Fitting an antibody to a helix and loop of an oxidoreductase

How can an antibody cover a patch of small nonpolar side chains while accommodating the charges around it? That is the problem posed by this site on a Gfo/Idh/MocA-like oxidoreductase C-terminal domain-containing protein from Bacilli, where a helix presents alanine and valine among lysines and glutamate, near a loop with both acidic and nonpolar residues.

The target sequence is: MGHAILGYNKAGEVIANAHFSMGNYNAGILYSLLDSQKFNAGVSGSGDSSVFTIQQIEKALAAYKVFINNEEPLIEGDYLNPDQTQILKFIKNCLATAQKEGSVKVLFA

The starting antibody Fv is: VH: EVQLVQSGAEVKKPGSSVKVSCKASGGSSSVRLISWVRQAPGQGLEWMGVILMDDGLTNYAQKFQGRVTITADESTSTAYMELSSLRSEDTAVYYCARTLAGLDLTYLAYWGQGTLVTVSS VL: NFMLTQPHSVSESPGKTVTISCTRSSGSIGSSDVQWYQQRPGSAPTTVIYEDSKRSSGVPDRFSGSIDSSSNSASLTISGLKTEDEADYYCQSSPENTVYIVFGGGTKLTVL

Folding the sequences together gives this model.
Amino acid sequence: MGHAILGYNKAGEVIANAHFSMGNYNAGILYSLLDSQKFNAGVSGSGDSSVFTIQQIEKALAAYKVFINNEEPLIEGDYLNPDQTQILKFIKNCLATAQKEGSVKVLFA
Amino acid sequence: EVQLVQSGAEVKKPGSSVKVSCKASGGSSSVRLISWVRQAPGQGLEWMGVILMDDGLTNYAQKFQGRVTITADESTSTAYMELSSLRSEDTAVYYCARTLAGLDLTYLAYWGQGTLVTVSS
Amino acid sequence: NFMLTQPHSVSESPGKTVTISCTRSSGSIGSSDVQWYQQRPGSAPTTVIYEDSKRSSGVPDRFSGSIDSSSNSASLTISGLKTEDEADYYCQSSPENTVYIVFGGGTKLTVL
């Protein structure tokens, strides 16, 4: 399974997840959006976690939305490919948790 | 108390370029997403493009692709919009606008005062 | 890509109610938030409604926004019309999960 990136609330529940194969381009994007390339061990995450603020997650969402509009144009309607959908959903779920609790924890496995 | 202050009016000749500045100040959000919108005399609002000031990432409306360049100077919190190969139909008021941070980044919550650009021979 | 269609103009008497429509040409109006902007002559636009139905700070409660999925449209409703409500009104939305911004053509409101 390459990369498993998991978001946790303060109660220790998984509130967001994203899974990528080894060497997946979109896994690298998610590490970059969270300024977390240091947690990318290549074939997987490092197993480390970090706590992210509301502001860090808000910036990640804004950056990704601008980024995906520079990739291929969206197909008729608002369709995203599966990896793009994972990234947006992960960031949005992390943001919702951070807004409610002040922060969110992310594990890079 | 986000404020957007734009540079002054300009008169330009066809074929030239114009560069309008937009200085952003205030606000508590770390996200600084600045859009440019124009309005020709008696016409509606037309979105031109956007920049995320922190990273310099841009996206342009297809109509302006190839003629518009949006840049930012993060140290002065200033965005710039440059429109090249000007024609008389580019005569318009040019606005910068800042989104409110959150899940929906398409709400233009704060607007600059506008910059009139007149293109005439 | 889609268009937002508004009537070119609407008019009504002081004290009455007016509704300005905003119809989306393709895709669902409900897939993204709708904003409404007011623009008085010579001024920059200002927000009256954001996130479909939320009023911006300082906007009177006689301004309301709504969504109608069956007609694929949004509406701005202004009750108790006052002469100061005379302005141009623009709806705005976006394709889902994008930073693109689509404006309606604008509606000139006249209060007679």
């Amino acid at each position: 399974m390459g990369h498993a990136i998991l978001g946790y609330n303060k109660a220790g529940e998984v509130i967001a997840n994203a899974h990528f194969s080894m060497g997946n381009y979109n896994a690298g994007i998610l590490y970059s959006l969270l300024d977390s390339q240091k947690f990318n061990a290549g074939v997987s995450g490092s197993g480390d976690s970090s706590v992210f603020t509301i502001q860090q997650i808000e910036k990640a969402l804004a950056a990704y939305k601008v980024f995906i509009n520079n990739e291929e144009p969206l197909i008729e309607g608002d369709y995203l490919n599966p990896d793009q959908t994972q990234i947006l959903k992960f960031i949005k779920n992390c943001l919702a948790t951070a807004q409610k609790e002040g922060s969110v924890k992310v594990l890079f496995a | 108390e986000v404020q957007l202050v734009q540079s002054g009016a300009e008169v330009k000749k066809p074929g030239s370029s114009v560069k309008v500045s937009c200085k952003a100040s205030g606000g508590s959000s770390s996200v600084r997403l600045i859009s440019w919108v124009r309005q020709a005399p008696g016409q509606g609002l037309e979105w031109m493009g956007v920049i995320l000031m922190d990273d310099g990432l841009t996206n342009y409306a297809q109509k302006f692709q190839g003629r518009v360049t949006i840049t930012a100077d993060e140290s002065t919190s200033t965005a710039y919009m440059e429109l090249s190969s000007l024609r008389s139909e580019d005569t318009a008021v040019y606005y910068c606008a800042r989104t409110l941070a959150g899940l929906d980044l398409t709400y233009l919550a704060y607007w600059g005062q506008g910059t009139l650009v007149t293109v005439s021979s | 890509n889609f268009m937002l269609t508004q009537p070119h103009s609407v008019s009504e008497s002081p004290g009455k109610t007016v509704t300005i429509s905003c119809t989306r040409s393709s895709g669902s109006i409900g897939s993204s938030d709708v904003q409404w902007y007011q623009q008085r002559p010579g001024s920059a636009p200002t927000t009256v409604i954001y996130e479909d139905s939320k009023r911006s700070s300082g906007v009177p409660d006689r301004f309301s926004g709504s969504i109608d999925s069956s007609s694929n449209s949004a509406s701005l409703t202004i009750s108790g019309l006052k002469t100061e409500d005379e302005a141009d009104y623009y709806c705005q939305s976006s394709p889902e999960n994008t930073v693109y911004i689509v404006f309606g053509g604008g509606t000139k409101l006249t209060v007679l």

All structures and outcomes here come from computation rather than experiment. Numbering runs sequentially along each chain, not by an antibody convention. Each mutant is made from, and compared with, the working design, meaning the best one so far.

What happens when heavy-chain S30N and L103F are combined with light-chain V99T? Predicted binding is weaker, and the starting design stays. In that design, heavy-chain S30 rests against target Q55, heavy-chain L103 meets target L95 and hydrogen-bonds through its backbone to target K65, and light-chain V99 covers target K65, V66 and N69. The mutant cannot be placed reliably, so its contacts are unknown and no single swap can be blamed.

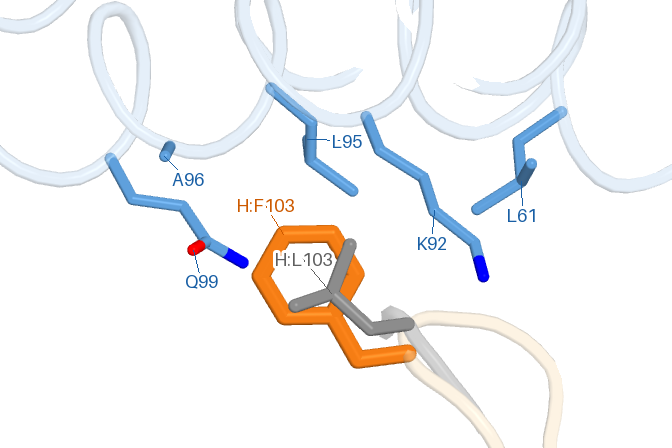
Heavy-chain L103F is shown near target L61, K92, L95 and Q99, with the old side chain gray, the new one orange and target residues blue. The close-ups each come from a single predicted structure, whose polar contacts are dashed; a bond that most other predictions lack is treated as absent in the text.

What does heavy-chain L52M do alone? It is predicted to strengthen binding and enters the working design. Leucine touches target A62 and A63; methionine keeps both and reaches target K59, which heavy-chain V31 now meets too. The longer, flexible side chain probably fits better across the alanines and the hydrocarbon part of the lysine. That apparently outweighs a looser contact of heavy-chain D54 with target K59 and the loss of hydrogen bonds from heavy-chain T58 and N59 to target N70.

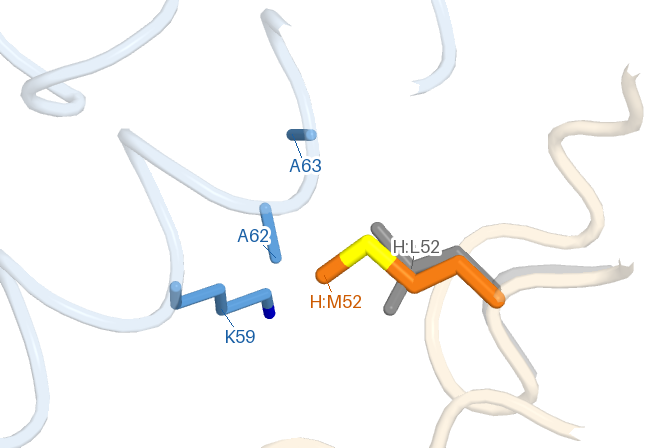
Heavy-chain L52M is shown with target K59, A62 and A63.

How do heavy-chain N59M and G102S fare with light-chain G27S? This mutant comes out far behind in the prediction and is dropped. Heavy-chain N59 hydrogen-bonds to the backbone of target V66, heavy-chain G102 grazes target E58, L61 and L95, and light-chain G27 has no lasting contact. Methionine lacks asparagine's hydrogen-bonding amide, which may matter, but there is no dependable structure to confirm it.

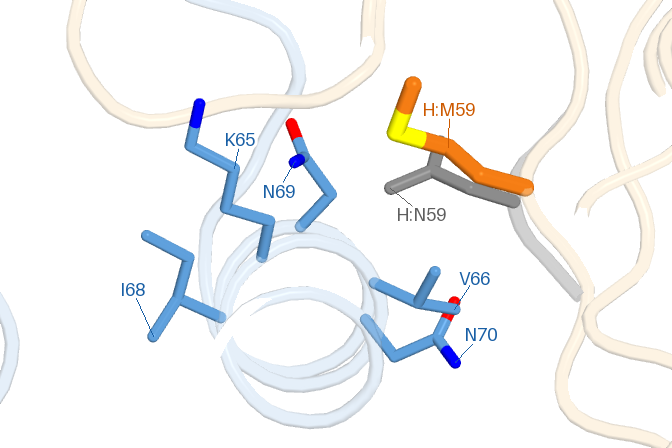
Heavy-chain N59M is shown with target K65, V66, I68, N69 and N70.

What if heavy-chain N59D comes with light-chain E96Y and V99L? Predicted binding is greatly reduced, and the working design stands. Aspartate cannot donate a hydrogen bond to the backbone of target V66 as asparagine can, and leucine may crowd the place where valine meets target K65 and V66. Light-chain E96 has no regular partner to lose. With the mutant's placement uncertain, these explanations remain guesses.

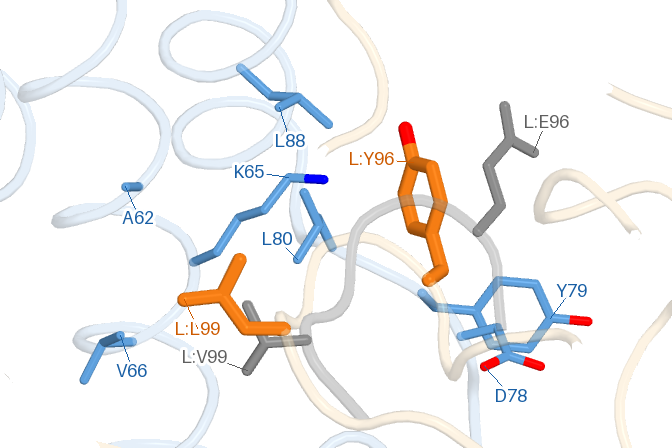
Light-chain E96Y and V99L are shown with target K65, V66, D78, Y79 and L80.

How does light-chain Y100S affect the design? It is computed to be unfavorable, so tyrosine stays. The tyrosine holds no consistent target contact in the working design, while serine brushes target N69 and the backbone of heavy-chain T58 regains its hydrogen bond to target N70. These contacts do not explain the loss; perhaps the ring supports the antibody's own loops.

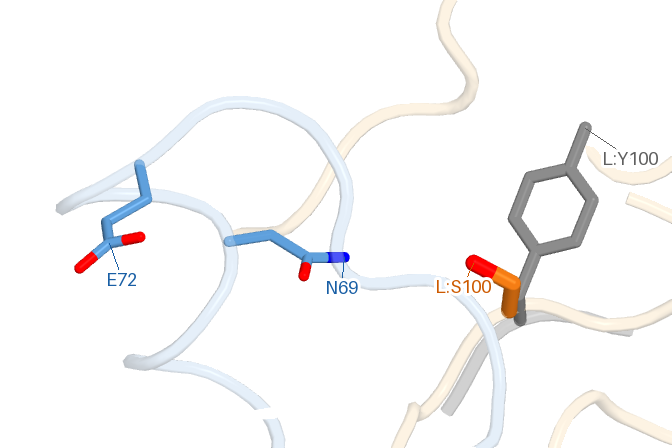
Light-chain Y100S is shown with target N69 and E72.

What follows from heavy-chain G102S and L103P plus light-chain P95D? The set is predicted to weaken binding sharply and is discarded. Heavy-chain L103 lies against target K92 and L95, with its backbone bonded to target K65, while light-chain P95 makes no firm contact. Removing a glycine and changing where prolines sit could reshape both CDR3 loops, although the mutant's modelled arrangement is too uncertain to show this.

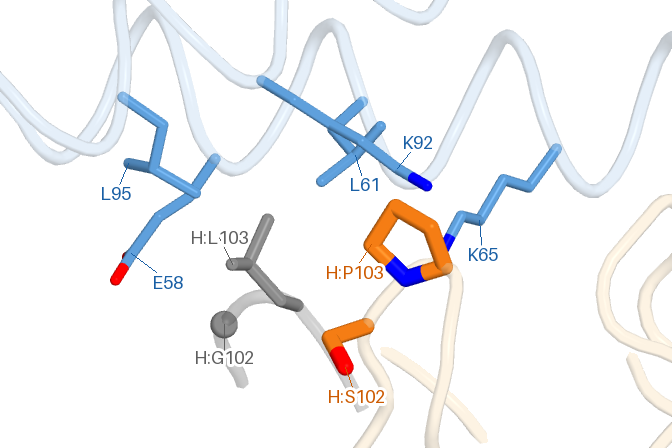
Heavy-chain L103P and G102S, laid onto the earlier design's pose, are shown with target E58, L61, K65, K92 and L95.

What about heavy-chain D54E and A101G with light-chain T98F? Predicted binding is improved, and all three swaps carry forward. The antibody shifts, and light-chain residue 98 trades target N70 for I68, N69 and D78, while light-chain N97 gains a hydrogen bond to the backbone of target D78. The longer heavy-chain E54 settles against target K59, which aspartate only skims, and heavy-chain G101 gives up a faint contact with target E58. The aromatic ring and longer acid may offset the losses, which include the salt bridge from heavy-chain D55 to target K59 and the backbone bond from heavy-chain L103 to target K65. The credit cannot be divided.

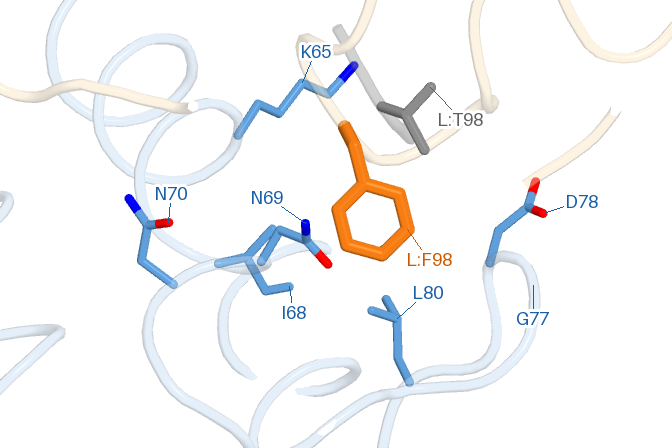
Light-chain T98F is shown with target I68, N69, N70, D78 and L80.

What is the effect of heavy-chain L103E by itself? Predicted binding is reduced, so the working design is unchanged. Leucine contacts target E58 and L95, whereas glutamate keeps only the latter. Heavy-chain D55 recovers its salt bridge, among other gains, but light-chain N97 and V99 lose hydrogen bonds to the backbones of target D78 and K65, respectively. In this setting, those indirect losses may matter more than the new charge itself.

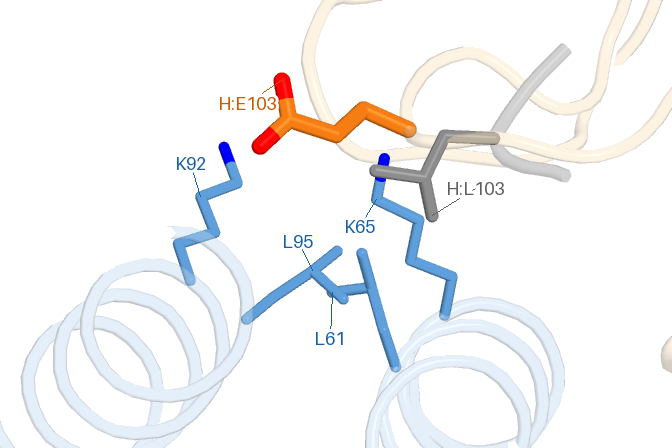
Heavy-chain L103E, with the old binder laid onto the new pose, is shown with target L61, K65, K92 and L95.

How do heavy-chain M52L and T58L do alongside light-chain E96D? Predicted binding is much weaker, and none is kept. In the working design, the backbones of heavy-chain T58 and light-chain E96 hydrogen-bond to target N70 and D78, respectively. Returning heavy-chain position 52 to leucine probably forfeits the reach to target K59, but the mutant has no trustworthy placement in which to check.

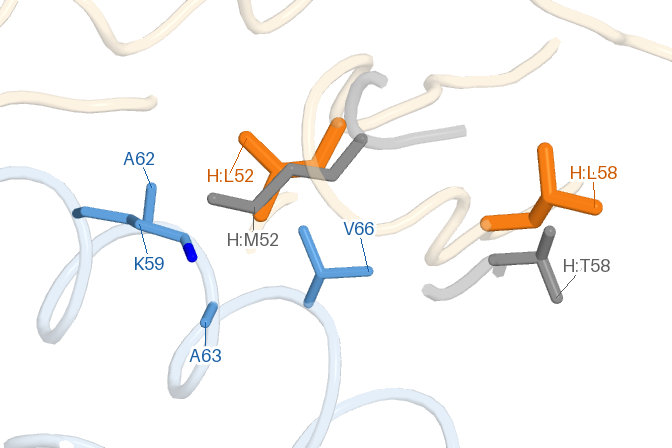
Heavy-chain M52L and T58L are shown with target K59, A62, A63 and V66.

Where does heavy-chain N59Y leave the design? It comes out behind in the prediction and is not kept. Asparagine lightly touches target V66, N69 and N70, and tyrosine leans more firmly on N69. Some contacts appear elsewhere, but heavy-chain V31 loses target A62, and the light-chain bonds to the backbones of target D78 and K65 disappear. The bulky ring may gain its contact by displacing the rest of the interface.

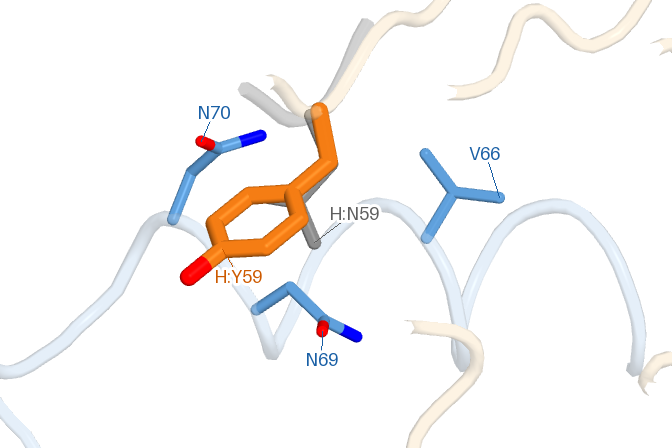
Heavy-chain N59Y is shown with target V66, N69 and N70.

What if heavy-chain L103E and D104L come with light-chain P95L? The combination is computed to be favorable and becomes the working design. Heavy-chain E103 again keeps only target L95, and heavy-chain residue 104 has no regular target contact before or after. Light-chain L95 presses against target D78, which proline only grazes. The backbone of light-chain N97 gains a hydrogen bond to that aspartate, light-chain F98 reaches target L80, and heavy-chain L105 meets target L61. Since heavy-chain L103E alone loses ground, the gain presumably depends on one or both companions, perhaps through a closer fit to the target loop or by avoiding adjacent acids in the heavy chain.

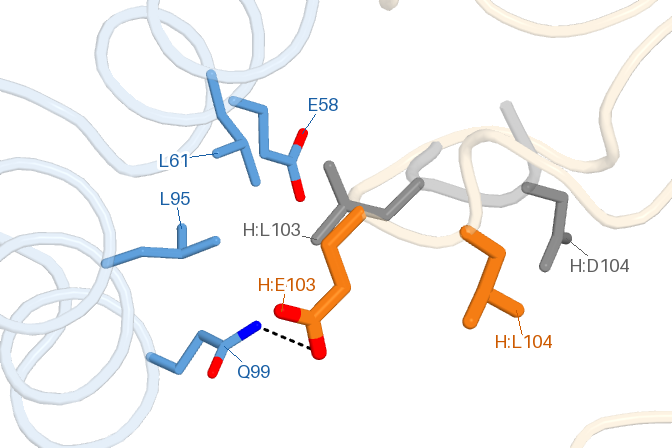
Heavy-chain L103E and D104L are shown with target E58, L61, L95 and Q99.

What comes of heavy-chain E103H with light-chain E96Q and F98D? Predicted binding is sharply reduced, and the mutant is set aside. Histidine only skims target L95, where glutamate sits firmly. Glutamine removes a negative charge beside target D78 and hydrogen-bonds to the backbones of target D78 and Y79. However, aspartate loses the phenylalanine's contacts with target D78 and L80, and light-chain N97 lets go of target D78. Replacing a ring with an acid near this acidic loop plausibly costs more than glutamine gains.

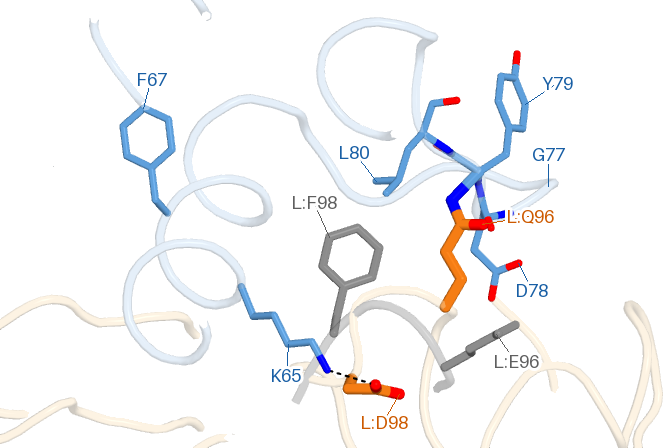
Light-chain F98D and E96Q are shown with target K65, D78, Y79 and L80.

How does heavy-chain M52L fare with light-chain L95D and Y100R? The mutant comes out far behind in the prediction, so the working design stays. Arginine adds a salt bridge to target D78 and a hydrogen bond to target N69. Yet heavy-chain L52 loses target K59, light-chain D95 puts a negative charge against target D78, and the backbones of light-chain E96 and N97 lose their bonds to that residue. The new salt bridge apparently cannot repay these costs.

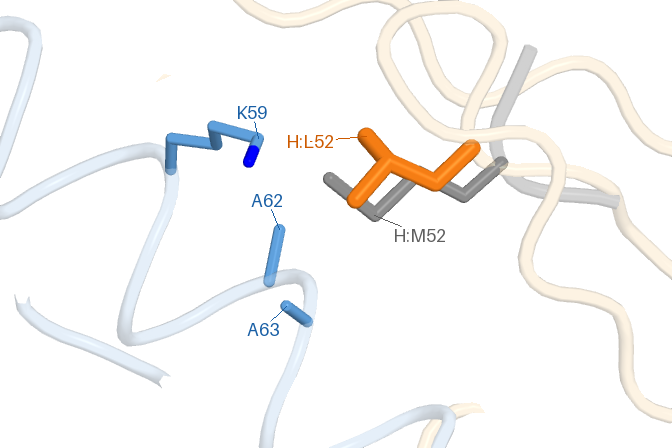
Heavy-chain M52L is shown with target K59, A62 and A63.

What does heavy-chain E54Q do together with light-chain L95P and F98T? The set is computed to be strongly unfavorable and is dropped. Glutamine loses a faint contact with target K59, proline merely brushes target D78, and threonine meets target N69 instead of D78 and L80. Hydrogen bonds appear elsewhere, but light-chain E96 loses its bond to target K65 and light-chain N97 its bonds to target D78. A looser hold on the target loop is a likely cause.

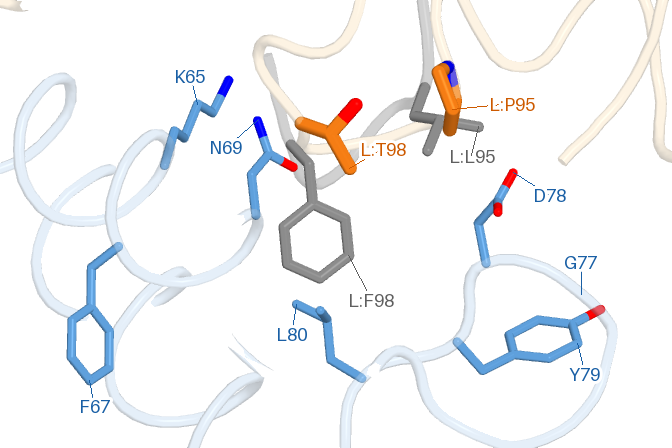
Light-chain F98T and L95P are shown with target K65, N69, D78 and L80.

What happens with heavy-chain R32N and M52L plus light-chain F98T? Predicted binding is weaker, and the swaps are not adopted. Heavy-chain residue 32 has no lasting target contact in either form, and leucine again falls short of target K59. Threonine lies against target N69 and L74 instead of D78 and L80, while light-chain L95 loses target D78. The smaller side chain at light-chain position 98 may again loosen the loop contacts, although its effect is not isolated.

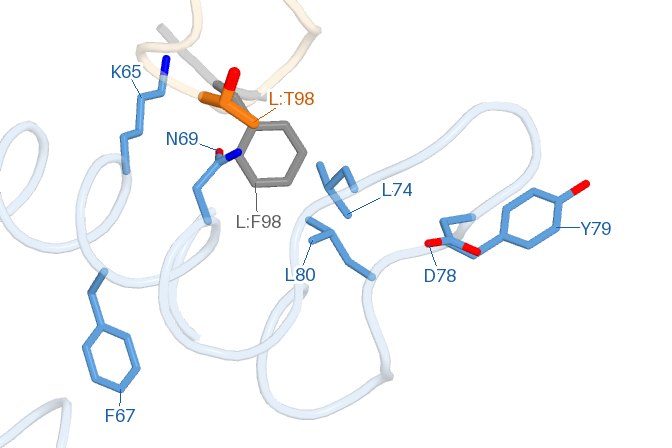
Light-chain F98T is shown with target N69, L74, D78 and L80.

The best design overall carries heavy-chain L52M, D54E, A101G, L103E and D104L with light-chain P95L and T98F. Its predicted binding is much stronger than that of the start, and its interface is modelled with moderate confidence.

Its sequence is: VH: EVQLVQSGAEVKKPGSSVKVSCKASGGSSSVRLISWVRQAPGQGLEWMGVIMMEDGLTNYAQKFQGRVTITADESTSTAYMELSSLRSEDTAVYYCARTLGGELLTYLAYWGQGTLVTVSS VL: NFMLTQPHSVSESPGKTVTISCTRSSGSIGSSDVQWYQQRPGSAPTTVIYEDSKRSSGVPDRFSGSIDSSSNSASLTISGLKTEDEADYYCQSSLENFVYIVFGGGTKLTVL

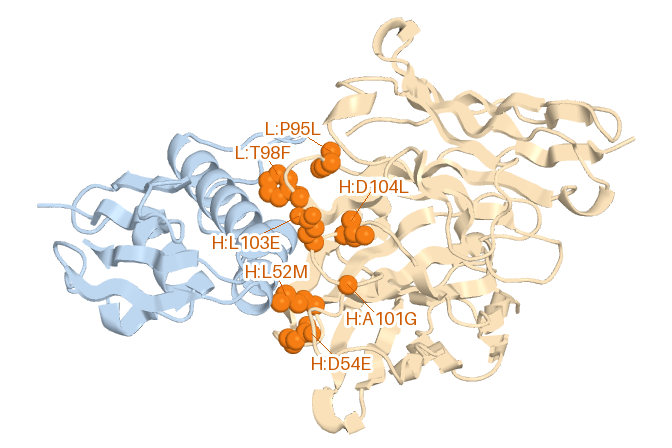
The whole final complex is shown with the target pale blue, the antibody pale orange and the side chains that differ from the start as orange spheres.

What, then, does this target want? Along its helix, the predictions favor nonpolar side chains at heavy-chain V31, L33, M52, L57 and L105 and light-chain V99. Methionine at heavy-chain position 52, spanning target K59, A62 and A63, is the one gain shown in isolation. At the loop around target D78 and L80, they favor leucine at light-chain position 95 and phenylalanine at 98, flanking the hydrogen bonds of light-chain E96 and N97, though that evidence comes from combined swaps.

The predictions also favor keeping heavy-chain N59 and light-chain Y100, and accept glutamate at heavy-chain position 103 only with its accompanying swaps. They disfavor leucine at heavy-chain position 52, combinations that put aspartate at light-chain position 95 or 98, and new contacts bought at the expense of the hydrogen bonds to target D78.